Antibody variants against the transcriptional regulator SarZ

The starting design was an antibody Fv modelled against SarZ, a helix-turn-helix transcriptional regulator. All structures and effects on binding described here were computed, not measured. Residues are numbered sequentially along each chain.

Target: MKELLYLKDRQLKDLIEKLFISYRETFADSKKILDKYSIGLAHQKVIHLLSMYEGISISNLLKKLKVTKQSLNRVLKDLIKLDIIFFKKDDQDTRVKHIFLNEKGKKIFNEIFEKQKKRIYNALLDSSSDEVINFDKVLKKIING

Starting design: VH: QVQLQESGPGLVKPSETLSLTCTVSGFSVNLDQWHWVRQAPGKGLEWLGVINPFEDTYYNTPFTSRLTISVDTSKNQFSLKLSSVTAADTAVYYCARLGSNSFDHWGQGTLVTVSS VL: EIVLTQSPDFQSVTPKEKVTITCRASQSVSYFLHWYQQKPDQSPKLLIKHTSKLESGIPSRFSGSGSGTDFTLTINSLEAEDAATYYCQQSEHLPRTFGQGTKLEIK

Modelled complex:
């Protein structure tokens, strides 16, 4: 069997570089917003996940982030101080805390997202629907691999 | 459903410590941000400080050296202590819950008079 | 610290009239400006949060507007029960601060 051109070592190294440059550029777009609120990348990741998963439990947030509980608690303390998040007790298990963005938290997420959106939107707009669908499929395989 | 009730002595001598407790019902004290606000007779509202679910406290600048806010989870209460009081500390003291960026629940208030 | 200056300090008003109270912040508070009503010998009561969002159970004659540094509370067709002191409060910056209050009396 002939090897596909995109499975050569050179092409795999190129793909790995594109992944970390794409990450760098996308997350650099929000730097001015993060500086405005005196928060960092770790805070941005939590804010993003709370926007996508309203009322996520602390344990499930840990699983998504793959960080220590101590590390997450430090971020959550900063977000509470800034009045960005609030907690609710689970209706059935009072030991479980659910985390939400409040109105200020939603505003900050929207400011961050609007900066990140422009790069992503323009790239997808310039792509065919097949390219977007296949990109998503490959990306999911890389994430789950 | 959330109810707040202040309790404590209504009279405190100058130079002593003012001590108040807010009893919370309908909600767990370790899940929200709990505030103290006061109002001198005939005057406006003055924010004193907050305790959050991590038991971190933040105080309004004039009170940083005299104010302590604490929580007792077993009694579902949070408390205020204001040391070295003077007549200027005579006020109605309110406990309040922070909702989404605003104070959505208040206690009834308790008058504390600082007098010899 | 953010100073909130209300205007007027006091107003004597006739029932059914429109009343406007303003609140000016010394720095931008975005839309994190809230209004409270306090009747004599009562606790403050949240009327409006986030500039213009009416709290549940508050009559629709109350409305709020503004952004940044300039905010307005409006009472359309004043009723006798609206005689109270009104406070603005900002939650964008620590420490949280209140305006000095506006007292409304009925003629």
């Amino acid at each position: 069997m002939k090897e596909l051109l995109y499975l050569k070592d050179r092409q795999l190294k190129d793909l790995i570089e594109k992944l970390f440059i794409s990450y760098r550029e996308t997350f650099a777009d929000s730097k001015k917003i993060l500086d405005k609120y005196s928060i960092g990348l770790a805070h941005q990741k939590v804010i993003h996940l709370l926007s996508m998963y309203e009322g996520i439990s602390i344990s499930n947030l840990l699983k998504k982030l793959k960080v220590t509980k101590q590390s997450l608690n430090r971020v959550l303390k900063d977000l509470i101080k800034l009045d960005i998040i609030f907690f609710k007790k689970d209706d059935q298990d009072t030991r479980v805390k659910h985390i939400f963005l409040n109105e200020k938290g939603k505003k900050i997420f929207n400011e961050i997202f609007e900066k990140q959106k422009k790069r992503i939107y323009n790239a997808l707009l310039d792509s065919s629907s097949d390219e977007v669908i296949n990109f998503d499929k490959v990306l999911k395989k890389i994430i789950n691999g | 459903q959330v109810q707040l009730q202040e309790s404590g002595p209504g009279l405190v001598k100058p130079s002593e410590t003012l001590s108040l407790t807010c009893t919370v019902s309908g909600f767990s004290v370790n899940l929200d941000q709990w505030h103290w606000v006061r109002q001198a007779p005939g005057k406006g509202l003055e924010w004193l400080g907050v305790i959050n679910p991590f038991e971190d406290t933040y105080y309004n600048t004039p009170f940083t050296s005299r104010l302590t806010i604490s929580v007792d989870t077993s009694k579902n209460q949070f408390s205020l202590k204001l040391s070295s009081v003077t007549a200027a500390d005579t006020a109605v003291y309110y406990c309040a819950r922070l909702g989404s960026n605003s104070f959505d629940h208040w206690g009834q208030g308790t008058l504390v008079t600082v007098s010899s | 610290e953010i100073v909130l200056t209300q205007s007027p300090d006091f107003q004597s008003v006739t029932p059914k009239e429109k009343v406007t109270i303003t609140c000016r912040a010394s720095q931008s508070v975005s839309y994190f400006l809230h209004w409270y009503q306090q009747k004599p010998d009562q606790s403050p009561k949240l009327l409006i949060k986030h500039t213009s969002k009416l709290e549940s159970g508050i009559p629709s004659r109350f409305s709020g507007s503004g952004s940044g540094t300039d905010f307005t509370l409006t009472i359309n067709s004043l009723e006798a029960e609206d005689a109270a002191t009104y406070y603005c409060q900002q939650s964008e910056h620590l420490p949280r601060t209140f305006g000095q209050g506006t007292k409304l009396e009925i003629k």

The Fv lay across a lysine-rich face of the target. In CDR-H2, heavy-chain N52, P53 and F54 covered a largely hydrophobic patch around target I80 and F87, while CDR-H1 reached the strand residues K89 and K97 of the target. CDR-H3 hydrogen-bonded to target D83 and to the backbone of target E103 and K104. The light chain rested along the target helix carrying E103, K104 and K107. This design was the first baseline, the best design so far, from which a variant was made and against which it was judged.

1. Heavy-chain F54→V replaced a ring that touched target N73, L76, K77, I80 and F87. Once it was introduced, the predicted interaction weakened greatly. The variant could not be placed reliably on the target, so its contacts were unknown. Valine was probably too short to span the patch between helix and strand.

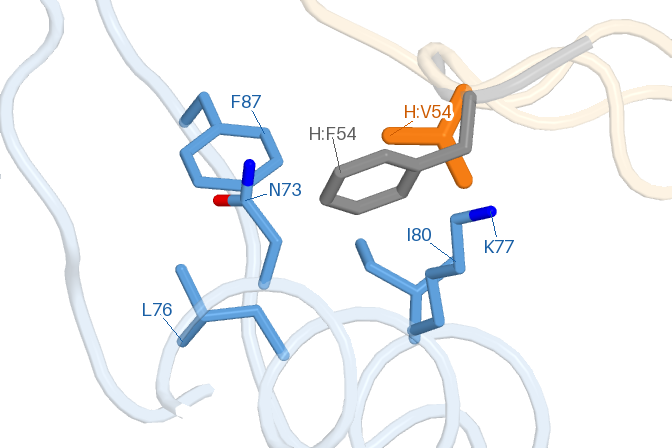
Heavy-chain F54→V laid onto the earlier pose, with the old side chain gray, the new one orange, and target N73, L76, K77, I80 and F87 blue. The close-ups each come from a single predicted structure, whose polar contacts are dashed; the text goes by what most predictions agree on, which may be fewer bonds.

2. Heavy-chain N101→G changed a residue that hydrogen-bonded to the side chain of target D83 and the backbone of target D83 and K104. Benchmarked against the baseline, the variant ranked far lower for predicted binding. No trustworthy bound structure emerged. Losing the amide, which can both donate and accept hydrogen bonds, probably removed an anchor for CDR-H3.

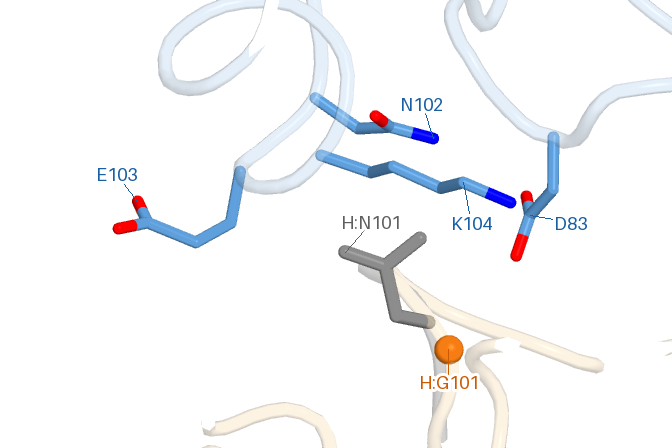
Heavy-chain N101→G laid onto the earlier pose, beside target D83, N102, E103 and K104.

3. Heavy-chain N52→W put a large ring where asparagine had rested against target I80. Engineered into the baseline, the mutation sharply loosened predicted binding. The position of the Fv became uncertain. Tryptophan might suit an isoleucine chemically, but there was probably no room for it.

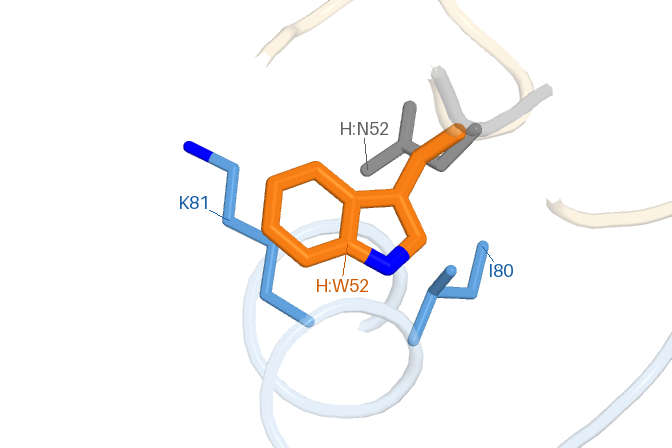
Heavy-chain N52→W near target I80 and K81.

4. Heavy-chain S28→I replaced a CDR-H1 serine that hydrogen-bonded to target K89. Following the mutation, modelled binding was essentially unaltered, and the baseline stayed. Isoleucine lay against the same lysine, whose long hydrocarbon stem may have offered enough packing to offset the lost bond.

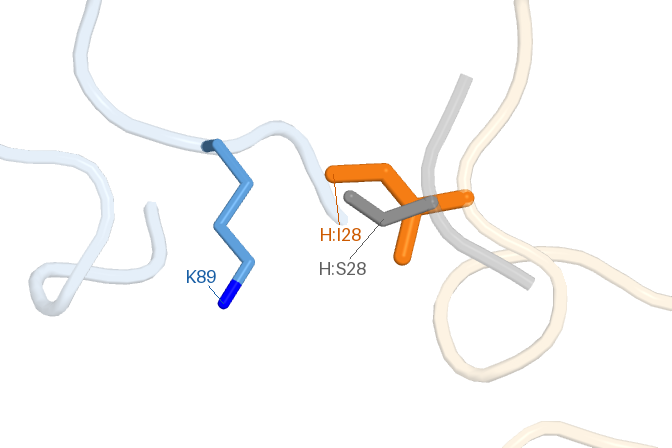
Heavy-chain S28→I beside target K89.

5. Heavy-chain N30→D added a negative charge to a CDR-H1 residue that only grazed target K97. Once it was introduced, the predicted interaction strengthened, and the variant became the baseline. The aspartate formed a salt bridge with target K89, a likely source of the gain. Elsewhere, heavy-chain L31 reached target K88, heavy-chain Q33 hydrogen-bonded to target D83, and light-chain E92 formed a salt bridge with target K104.

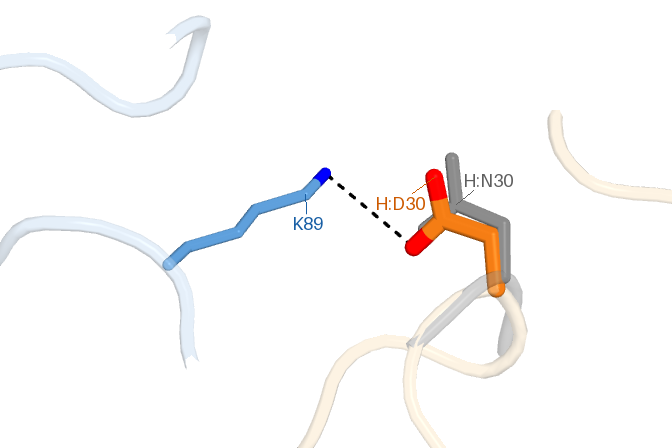
Heavy-chain N30→D beside target K89.

6. Light-chain S30→E added a negative charge in CDR-L1, where serine brushed target K107. Against the baseline, the variant ranked about equally for predicted binding and was not kept. Glutamate formed salt bridges with target K36 and K107 but also approached target E111, and light-chain F32 lost contact with target E103. Repulsion and lost packing may have cancelled the new attraction.

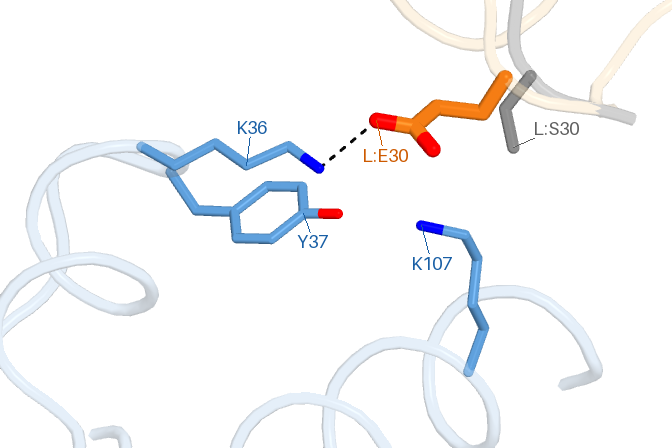
Light-chain S30→E near target K36, Y37 and K107.

7. Heavy-chain L98→Y enlarged a CDR-H3 residue that scarcely reached target D83. Built into the baseline, the mutation loosened computed binding. Tyrosine pressed against target D83 and hydrogen-bonded to it, but heavy-chain Q33 lost its contacts with target I80 and D83. The ring seemed to displace more useful interactions than it supplied.

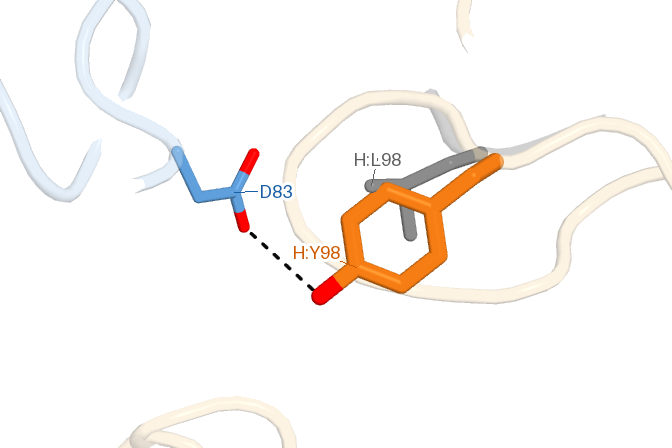
Heavy-chain L98→Y beside target D83.

8. Heavy-chain S100→D replaced a CDR-H3 serine that hydrogen-bonded to the backbone of target E103. Following the mutation, predicted binding was greatly enhanced, and the variant became the baseline. Aspartate kept the same partner, so the contacts alone did not explain the gain. One possibility is that a carboxylate accepted a stronger hydrogen bond at the start of this target helix, where backbone NH groups tend to be exposed.

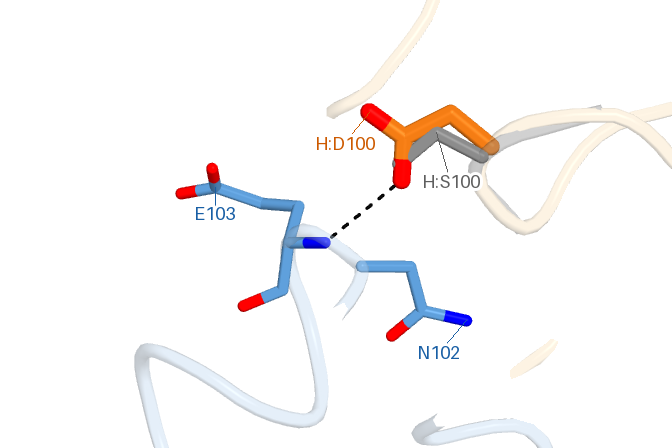
Heavy-chain S100→D beside target N102 and E103.

9. Heavy-chain F54→W enlarged the ring lying among target N73, L76, K77, I80 and F87. Once it was introduced, the modelled interaction weakened greatly. Tryptophan lost target N73 but kept the other partners. Together with the valine variant, this suggested that the patch needed the shape of phenylalanine as well as its hydrophobicity.

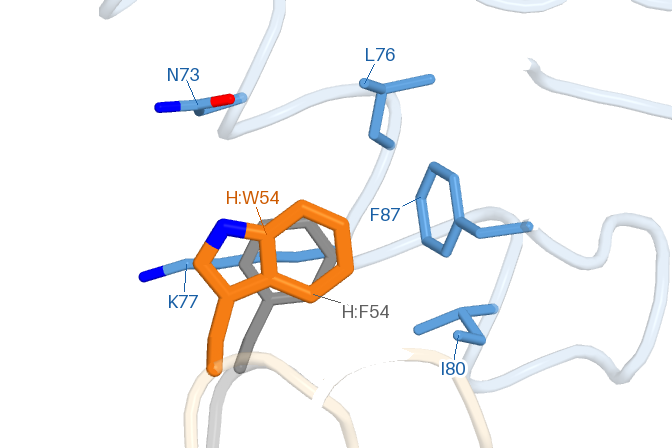
Heavy-chain F54→W among target N73, L76, K77, I80 and F87.

10. Light-chain S30→D/Y31→I/R96→Y replaced a serine that brushed target K107, a tyrosine that touched target K107 and hydrogen-bonded to target E103, and an arginine salt-bridged to target D83. Benchmarked against the baseline, the variant ranked higher for predicted binding and took its place. Light-chain D30 formed a salt bridge with target K107, though close to target E111, and light-chain I31 kept contact with that lysine. Light-chain Y96 hardly reached target D83, against which heavy-chain L98 now settled. A better fit around target K107 may have helped, but no single mutation could be credited.

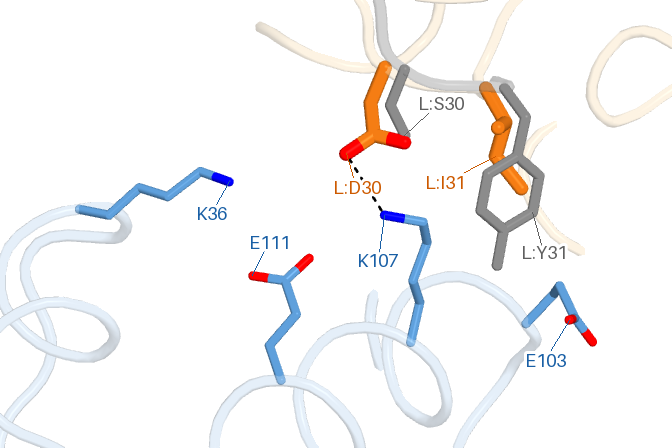
Light-chain S30→D/Y31→I near target K36, E103, K107 and E111.

11. Heavy-chain P53→D/L98→Y/D100→G altered the proline on target I80 and F87, the leucine on target D83, and the aspartate bonded to the backbone of target E103. Engineered into the baseline, the mutations loosened predicted binding. Heavy-chain D53 kept only target F87, and the glycine had no stable partner. The tyrosine again hydrogen-bonded to target D83 while heavy-chain Q33 lost its contacts. Any of these losses could have outweighed the contacts gained by heavy-chain N101 and light-chain D30.

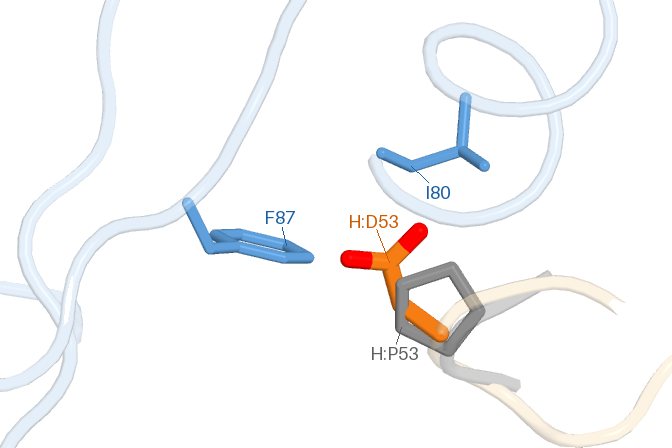
Heavy-chain P53→D beside target I80 and F87.

12. Heavy-chain D30→N/L31→F came with light-chain L94→I. The old residues had, respectively, formed a salt bridge with target K89, touched target K88, K89 and K97, and grazed target K81. Following these mutations, computed binding was reduced. Phenylalanine added contact with target F87 and the isoleucine stayed peripheral, but the salt bridge disappeared. Variant 5 made that loss the likeliest cause, although it was not isolated here.

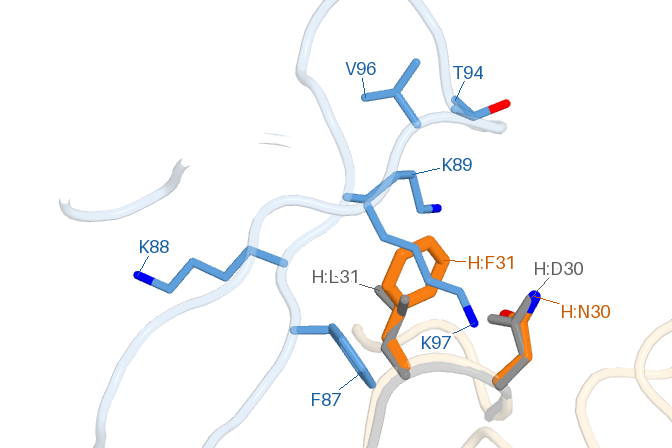
Heavy-chain D30→N/L31→F near target F87, K88, K89 and K97.

13. Heavy-chain N52→T/P53→V came with light-chain D30→F, changing the pair that covered target I80 and F87 and the aspartate paired with target K107. Once they were introduced, the predicted interaction weakened greatly. Threonine and valine kept the old partners, but phenylalanine made no lasting contact. Heavy-chain Q33 lost its bond to target D83, heavy-chain F54 lost target N73, and heavy-chain D100 neared the like charge of target E103. Shifted loops and the missing salt bridge may both have contributed.

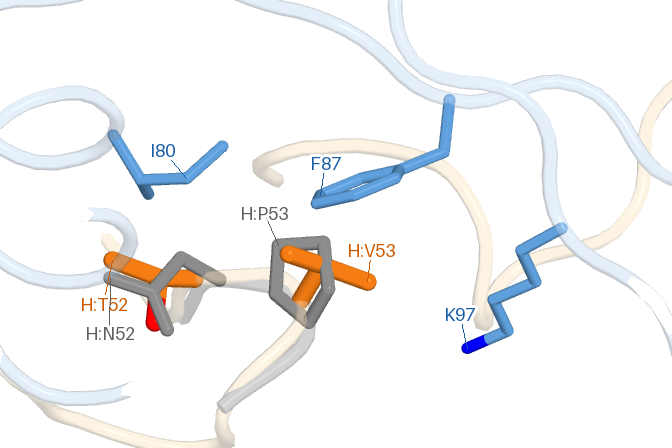
Heavy-chain N52→T/P53→V near target I80, F87 and K97.

14. Heavy-chain P53→G removed the ring that rested on target I80 and F87. Compared with the baseline, the variant ranked far lower for predicted binding. Glycine held no steady contact, and the neighbouring CDR-H1 engaged differently: heavy-chain F27 met target F87, K88 and K89, while heavy-chain S28 and D30 lost their bonds to target K89. Proline probably supplied both hydrophobic surface and backbone rigidity.

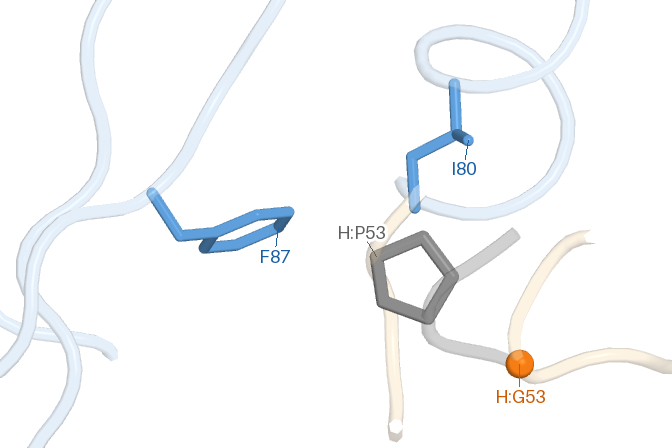
Heavy-chain P53→G beside target I80 and F87.

15. Heavy-chain N101→Q added a methylene to the residue that hydrogen-bonded to target D83 and K104. Built into the baseline, the mutation sharply loosened modelled binding. Glutamine still bonded to target D83 and touched target K104, but lost the bond to that lysine's backbone. With the glycine variant, this suggested that the site required an amide at just the reach of asparagine.

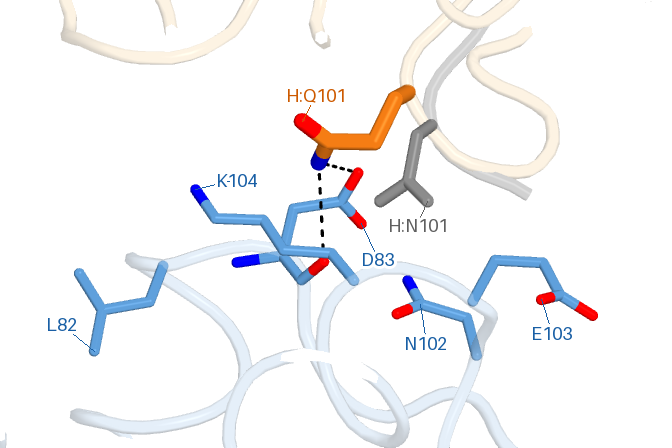
Heavy-chain N101→Q among target L82, D83, N102, E103 and K104.

16. Heavy-chain Y58→N came with light-chain D30→S/I31→Y, replacing a tyrosine that lay against target K81 and the pair that engaged target K107. Following these mutations, predicted binding was reduced. Asparagine and serine only skimmed their lysines. Light-chain Y31 and F32 regained target E103, but light-chain E92 lost its salt bridge with target K104, and heavy-chain F54 lost target N73. Poorer contact with the lysines was a plausible cause, though the mutations could not be separated.

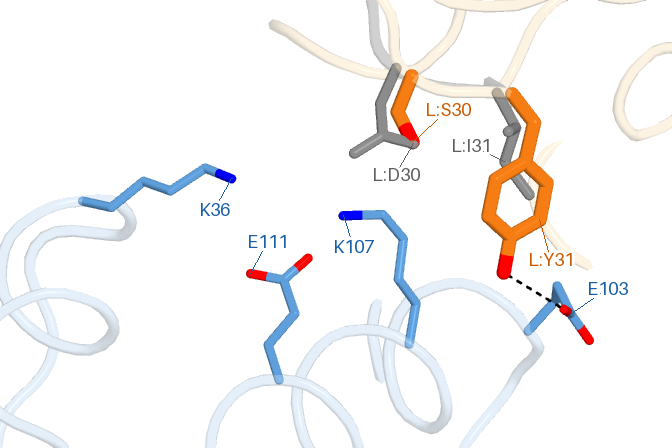
Light-chain D30→S/I31→Y near target K36, E103, K107 and E111.

The best design overall was variant 10, which carried heavy-chain N30→D/S100→D and light-chain S30→D/Y31→I/R96→Y. It ranked far above the start for predicted binding, and its interface was modelled with confidence.

Final design: VH: QVQLQESGPGLVKPSETLSLTCTVSGFSVDLDQWHWVRQAPGKGLEWLGVINPFEDTYYNTPFTSRLTISVDTSKNQFSLKLSSVTAADTAVYYCARLGDNSFDHWGQGTLVTVSS VL: EIVLTQSPDFQSVTPKEKVTITCRASQSVDIFLHWYQQKPDQSPKLLIKHTSKLESGIPSRFSGSGSGTDFTLTINSLEAEDAATYYCQQSEHLPYTFGQGTKLEIK

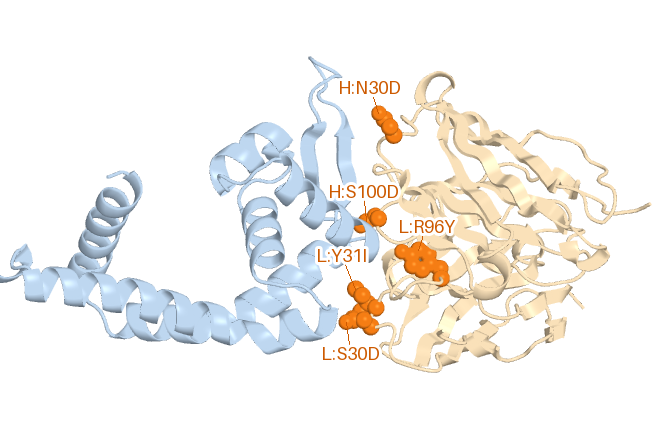
The whole final complex, with the target pale blue, the binder pale orange, and side chains that differ from the start as orange spheres.

The predictions favored a closely fitted centre. Heavy-chain F54 and the rigid P53 suited the hydrophobic patch around target I80 and F87, with a compact residue at heavy-chain position 52. The short amide of heavy-chain N101 suited the site between target D83 and the backbone of target K104.

Around that centre, they favored well-placed acids: aspartate at heavy-chain position 100, facing the backbone of target E103, and at heavy-chain position 30, facing target K89. Light-chain D30, I31 and Y96 were favored only as a set, and a lone glutamate at light-chain position 30, near target E111, brought no predicted gain. Heavy-chain position 28 accepted serine or isoleucine. The predictions argued against resizing heavy-chain F54 or N101, making heavy-chain position 53 flexible, and placing bulky rings at heavy-chain positions 52 or 98, even where a new hydrogen bond was on offer.